Engineer: A loop arginine stands out at this site on our target, a bacterial DUF2313 domain-containing protein.

The target sequence: MKMKSMLKSMKMSKNEIPVDIVPLFEEVAQTYKGDECEEKFMIAMEEHLTKEQRFRLYEQNGSCSGTGYDKERKAFALEHADKPLGERLRLFTNTFRRTAVLNDDNTITVTFACNHGYYKHAPKGTFQFPKSIETYFERCAGGRLYEYQKALGIKLKIKSVDVSPLIENIINPVVFTFEIVS

The starting minibinder: GKMTRKELKEKLARLQKQLKETQEAYLEQVKKNGGKTDSKELKDLAFRIQELSLEIHFTKEALA

Co-folded model of the target and the binder:
């Protein structure tokens, strides 16, 4: 179960998760199954963890990481390794149909719309938010971060996840900002 | 290159109008598809929304 991987990460000392809240997440994982377990987990993470703690965990446990495409991502990184990062990002976004920009402050801004995973609970013709909107998209930021790291051969951290455009209108993309570490 | 502040404001207004129109087209198409969002048409509209949003971000940043 994907929540087992998150629990494992919560127990790692490098992630600095307070020991006294881990049993809460263990109880959720024991009590609930499938989609309900994931929803309860996300709600508990928003309630009991700081944004920084959640970012570090989702960097390790992102949604829709698409590891099946890692061969293509690594081949892209190798092919373009001798190019400046801005050019590599532009080539990546064109080749993989992504929307991102390299900023002057050594960050990458990504706009992201989740057509399937976000709306899985929506009835026909209408959309419903998941109960945990912010951590739902923090998961997606982790998945996008994983892809960009592999394809560009760089290390990233989640700097911000801005869901406010989506709260204003459900079809607006959310905005991720990644900080380039190396 | 560089645009004047007036030109940037005009560009921003144009982009925001295009975004609103594309958003309306997206919602209409979702309704026609019974809430399903995996069609090529909806993927194309979602991508255009993402492109417009990124360009708006840049334009707002240039105005800041």
């Amino acid at each position: 179960m994907k929540m087992k991987s998150m629990l494992k990460s919560m127990k790692m000392s490098k992630n600095e998760i307070p020991v006294d809240i881990v049993p809460l997440f263990e109880e959720v994982a024991q009590t609930y199954k499938g989609d309900e377990c994931e929803e309860k987990f996300m709600i508990a993470m928003e309630e009991h963890l700081t944004k920084e703690q959640r970012f570090r965990l989702y960097e390790q446990n992102g949604s829709c990481s698409g590891t099946g495409y890692d061969k293509e991502r690594k081949a892209f990184a190798l092919e373009h390794a001798d190019k400046p990062l801005g050019e590599r990002l532009r080539l990546f976004t064109n080749t993989f149909r992504r929307t991102a920009v390299l900023n002057d402050d050594n960050t990458i801004t990504v706009t992201f719309a989740c057509n399937h995973g976000y709306y899985k609970h929506a009835p026909k013709g209408t959309f419903q938010f998941p109960k945990s909107i912010e951590t739902y998209f923090e998961r997606c930021a982790g998945g996008r971060l994983y892809e960009y790291q592999k394809a560009l051969g760089i290390k990233l951290k989640i700097k911000s996840v801005d869901v406010s455009p989506l709260i204003e209108n459900i079809i607006n993309p959310v905005v991720f900002t990644f900080e380039i570490v190396s | 290159g560089k645009m004047t502040r007036k030109e940037l404001k005009e560009k921003l207004a144009r982009l925001q109008k295009q975004l609103k129109e594309t958003q309306e087209a997206y919602l209409e198409q979702v309704k026609k598809n019974g809430g399903k969002t995996d069609s090529k048409e909806l993927k194309d509209l979602a991508f255009r929304i993402q492109e417009l949003s990124l360009e708006i971000h840049f334009t707002k940043e240039a105005l800041a």

Analyst: That arginine, R97, pairs with D44 on the binder's second helix, which supplies most of the interface. None of these binders has been made or assayed; all structures and outcomes are computed.

Engineer: In the binder, take D to L at position 38 and L to W at position 54. Is binding increased, decreased or unchanged?

Analyst: Predicted to be greatly decreased. Loop residue D38 has no steady contact, but L54 rests against target T99, A100, V101 and T111. The variant has no reliable pose; perhaps tryptophan is too bulky.

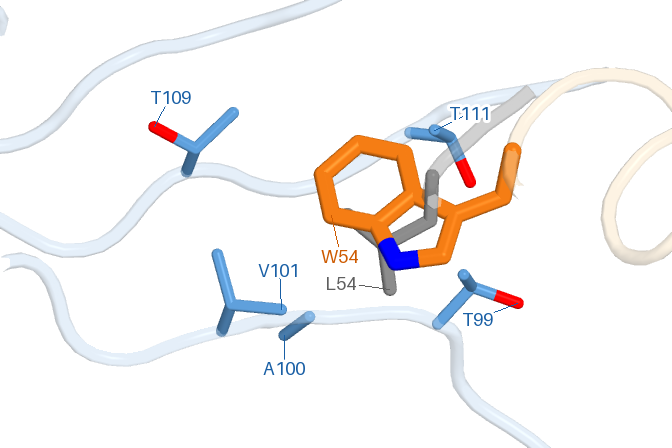
L to W at position 54 near target T99 and V101, with old side chain gray, new orange and target blue. Each close-up shows one of several predicted models, with close polar atoms joined by dashes; the text goes by what most predictions agree on, which may be fewer bonds.

Engineer: Is binding gained or reduced with K to Y at position 36 and A to H at position 46?

Analyst: Gained substantially, by prediction. This becomes the template, the design that further edits build on. Loop position 36 still lacks steady contact. Where A46 grazes target N115, H46 settles against A113, plausibly filling spare room.

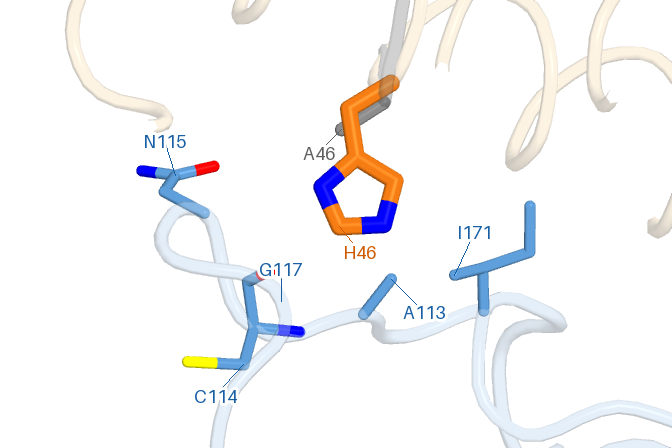
A to H at position 46 near target A113 and N115.

Engineer: Are Y to Q at position 36 and T to Y at position 37 bad news?

Analyst: Yes, modelled binding suffers badly. Position 36 stays unengaged, while 37 trades a brush with target N115 for packing against H116. Those contacts don't explain the loss.

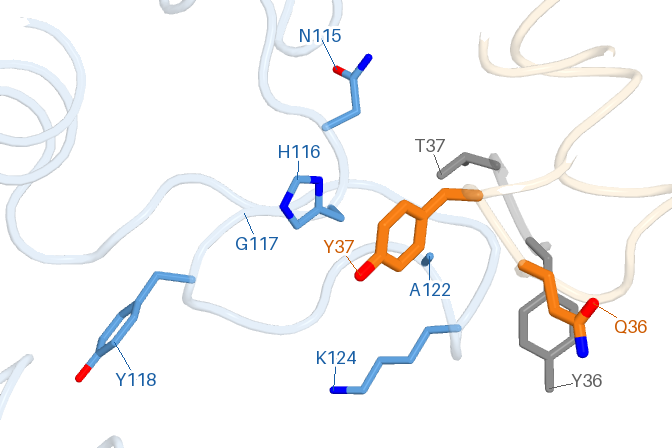
T to Y at position 37 and Y to Q at position 36, with target N115 and H116.

Engineer: Classify H to V at position 46 with F to N at position 47.

Analyst: A large predicted decrease. F47 covers target R97, R98 and T99, whereas N47 hardly reaches them. The binder shifts, position 46 moves from target A113 to Y119, and binder Q50 loses its hydrogen bonds. The rings may hold the helix in register.

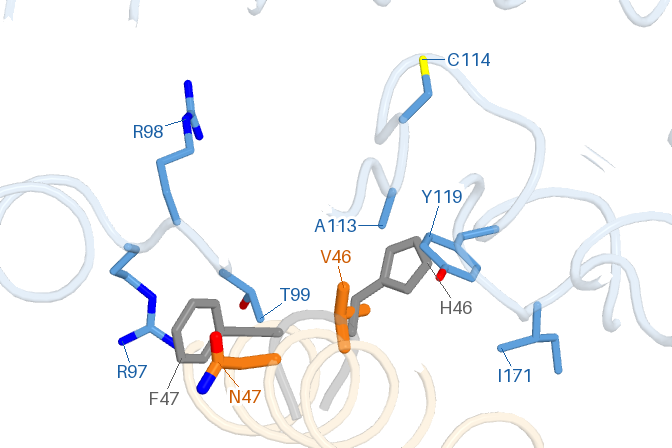
H to V at position 46 and F to N at position 47, with target R97, A113 and Y119.

Engineer: Gain or reduction from L to R at position 27, L to A at position 54 and H to Y at position 57?

Analyst: A steep computed reduction, with no dependable pose. In the template, first-helix L27 meets target F127 and I171, L54 covers the V101 patch, and H57 skims T109. Lost hydrophobic packing is a possible cause.

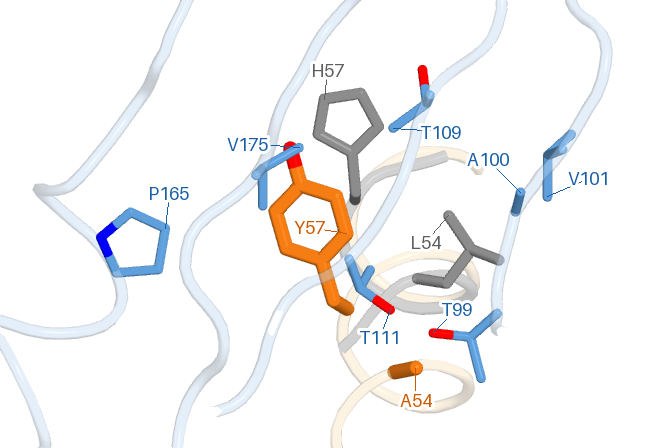
L to A at position 54 and H to Y at position 57, with target V101 and T109.

Engineer: Do Q to N at position 23 and H to F at position 46 hurt?

Analyst: Yes, expected binding falls. N23 keeps target I171 and N172, and F46 keeps A113. However, binder Q50, E51 and L54 lose some packing while H57 gains target V175, suggesting a subtly altered fit.

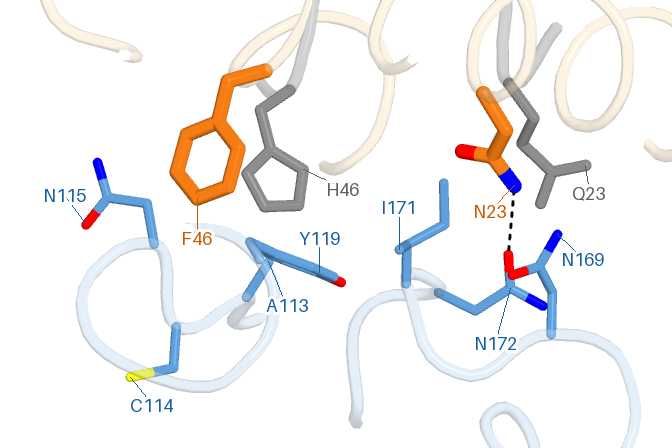
H to F at position 46 and Q to N at position 23, with target A113 and N172.

Engineer: How would you classify T to H at position 37 with F to W at position 47?

Analyst: Predicted binding is much decreased. H37 loses the light touch on target N115, and W47 keeps R97 and T99 but drops R98. Binder Y36 gains target F127, apparently without compensating.

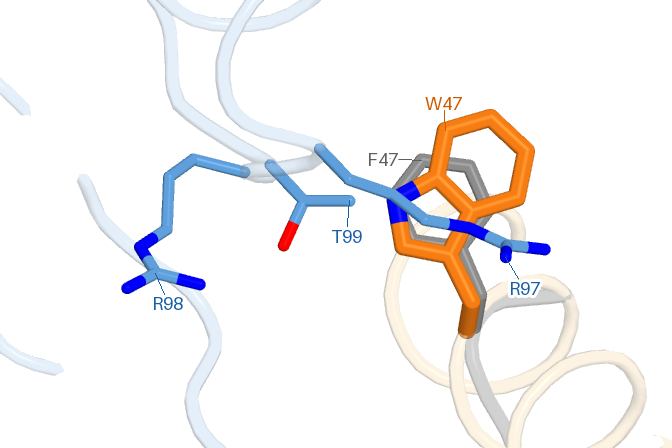
F to W at position 47 near target R97, R98 and T99.

Engineer: Is binding gained or reduced with L to I at position 27 and L to H at position 54?

Analyst: Sharply reduced in the model, and the binder's placement is uncertain. The leucines cover target F127, I171 and the V101 patch; polar histidine may suit that patch poorly.

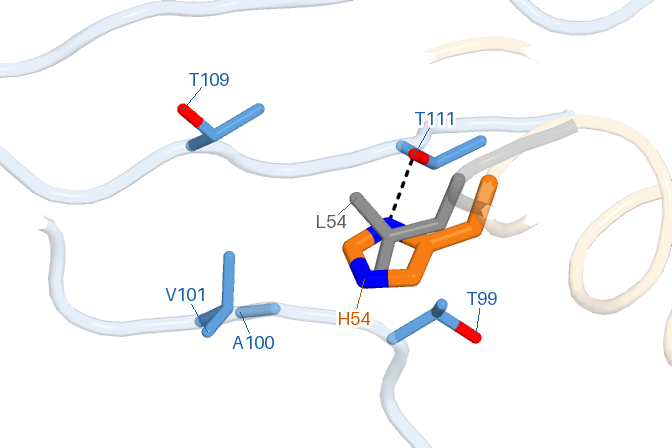
L to H at position 54 near target V101 and T111.

Engineer: Frankly, are L to Y at position 19 and Q to V at position 50 trouble?

Analyst: Yes, predicted binding suffers severely, and no trustworthy pose emerges. First-helix L19 has no steady partner, but Q50 hydrogen-bonds with target T111 and A113. Valine's side chain cannot hydrogen-bond to the A113 backbone, which may matter.

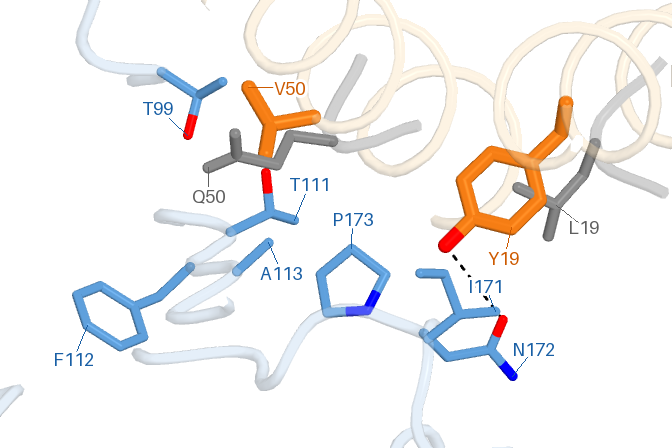
Q to V at position 50 and L to Y at position 19, with target A113 and P173.

Engineer: Classify K to A at position 31, L to A at position 42 and Q to E at position 50.

Analyst: Increased, by prediction, and all three join the template. Positions 31 and 42 lack steady contacts before and after. E50 keeps glutamine's hydrogen bonds and adds a salt bridge to target R144, while binder H46 gains a hydrogen bond to target A113. Charge pairing plausibly helps, though it isn't isolated.

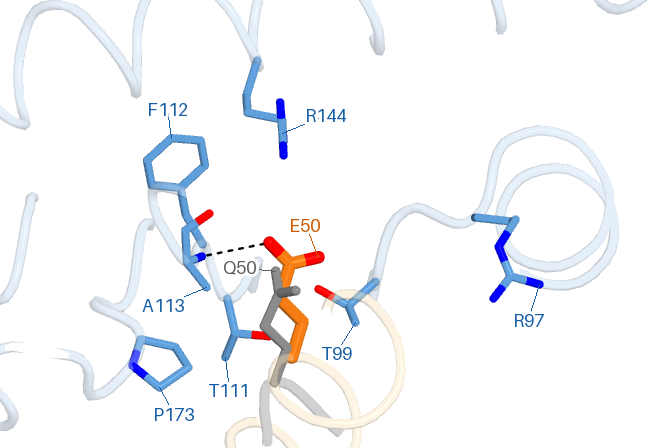
Q to E at position 50 near target A113 and R144.

Engineer: Gain or reduction with Q to E at position 23 and F to W at position 58?

Analyst: A large predicted reduction, leaving the pose unresolved. First-helix Q23 hydrogen-bonds to target N172, and F58 lies against V101 and T109. Losing the amide donor or enlarging the ring could be responsible.

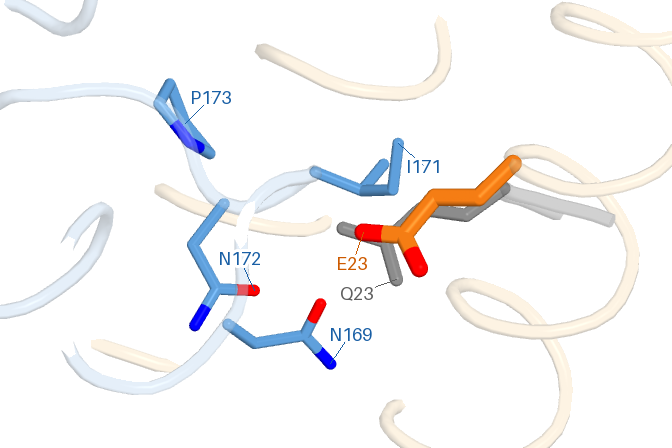
Q to E at position 23 near target I171 and N172.

Engineer: Are L to H at position 19 and T to D at position 37 bad news?

Analyst: Yes, computed binding weakens. H19 only grazes target N172, as leucine does, plus P173. D37 gives up threonine's packing against target N115, possibly the cost.

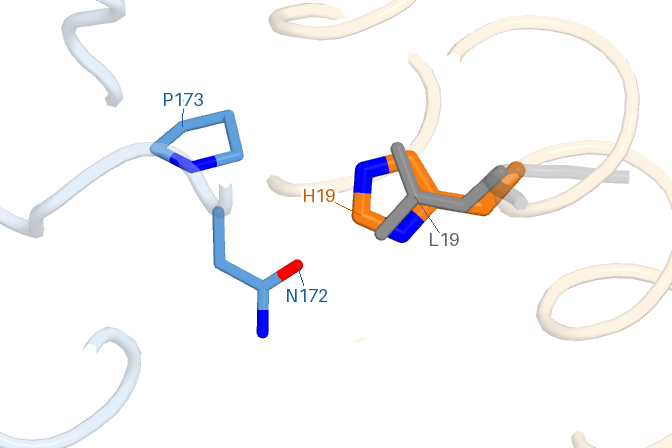
L to H at position 19 near target N172 and P173.

Engineer: Increased, decreased or unchanged with D to E at position 44 and S to A at position 53?

Analyst: Predicted to be increased, so the template takes both. Position 44 still pairs with target R97, and 53 still meets T111 and P173. Contacts don't explain the gain, though both new residues generally favor helices.

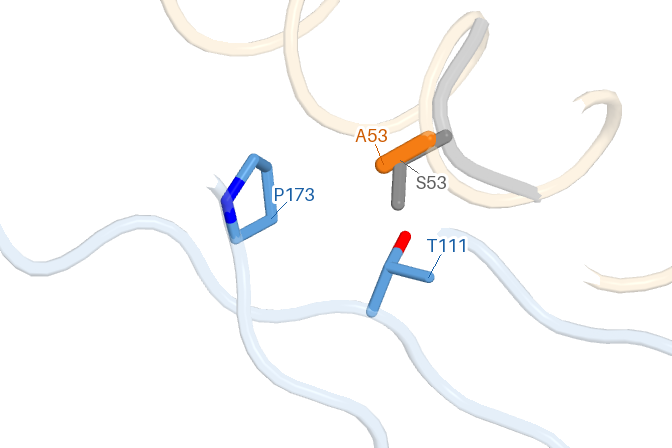
S to A at position 53 near target T111 and P173.

Engineer: Is binding gained or reduced with F to L at position 47, L to R at position 54 and K to A at position 60?

Analyst: Heavily reduced in the prediction, with no credible pose. The edits remove the ring against target R97, put charge at the V101 patch and delete a salt bridge to target E168. Any could contribute.

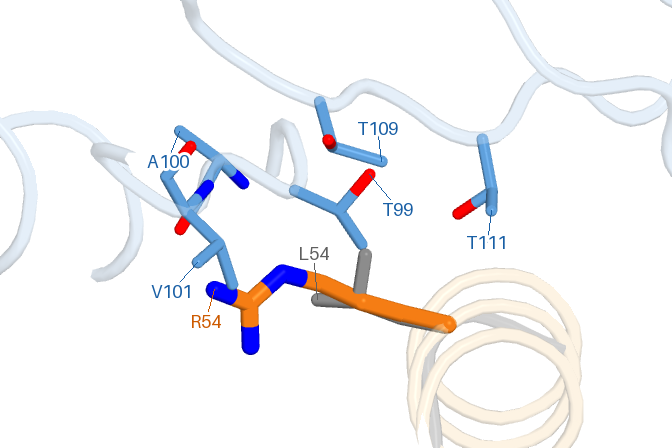
L to R at position 54, overlaid on the earlier design's pose, near target V101 and T111.

Engineer: Do E to R at position 44 and L to V at position 54 hurt?

Analyst: Yes, modelled binding drops greatly. R44 loses the salt bridge to target R97, now a like charge, and shorter V54 keeps only T99 of leucine's partners. The binder shifts, and its Q23 and H46 lose hydrogen bonds.

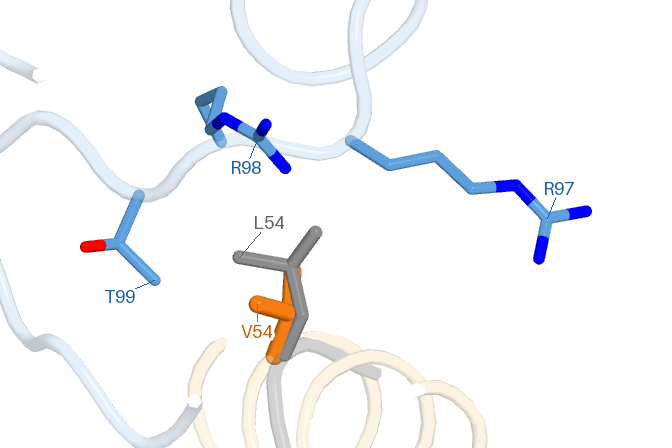
L to V at position 54, the old binder overlaid on the new pose, near target R97, R98 and T99.

Engineer: Classify E to D at position 44 with A to G at position 53.

Analyst: Essentially unchanged by prediction, so the template stays. D44 preserves the bridge to target R97, while glycine barely reaches T111 and P173, suggesting some tolerance there.

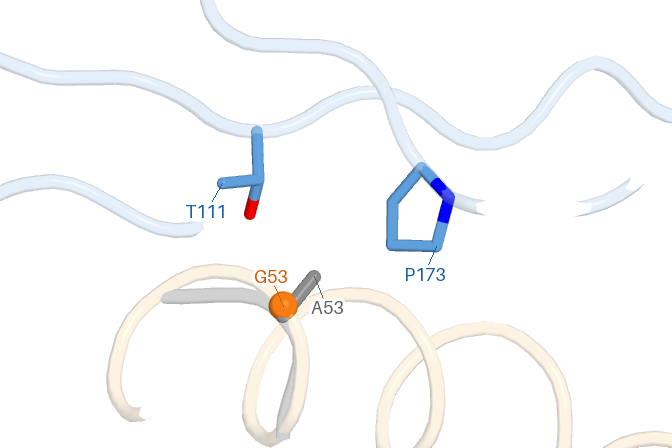
A to G at position 53 near target T111 and P173.

Engineer: Gain or reduction from L to R at position 27, E to D at position 44 and E to Q at position 55?

Analyst: Neither; expected binding is about the same, and the template stands. Position 27 moves from target Y119 to A122, D44 keeps R97, and 55 remains unengaged. So R27 may not be behind the earlier loss involving it.

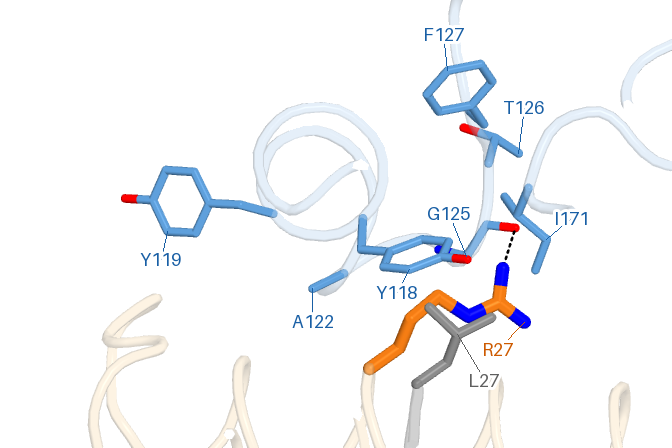
L to R at position 27 near target Y119 and A122.

Engineer: Which design is best overall?

Analyst: The template carrying A31, Y36, A42, E44, H46, E50 and A53, predicted to bind far better than the start: GKMTRKELKEKLARLQKQLKETQEAYLEQVAKNGGYTDSKEAKELHFRIEELALEIHFTKEALA

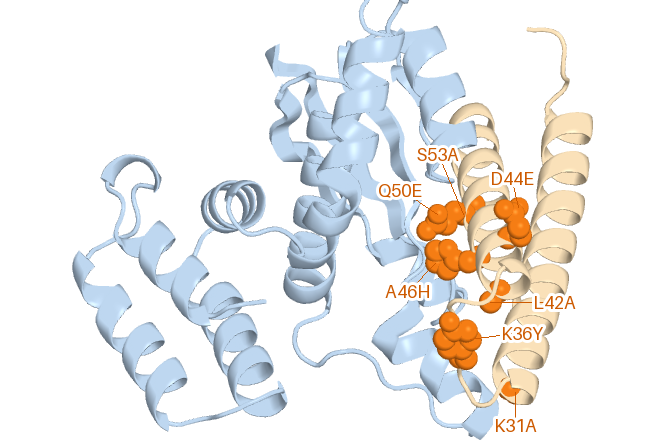
The final complex, target pale blue and binder pale orange, with side chains differing from the start as orange spheres.

Engineer: What does this target want from a binder?

Analyst: Since the edits come in groups, individual preferences are inferences. The predictions favor binder E50 facing target R144 and the A113 backbone, H46 beside that same backbone, and either acid at 44 for target R97. They favor F47 against the R97 loop, a small residue at 53, and L54 on the V101 patch; every variant replacing that leucine fares far worse. Binder Q23, T37, F58 and K60 are worth retaining, while 27 looks more tolerant. They disfavor a positive charge at 44, valine at 50, and tryptophan at 47, 54 or 58.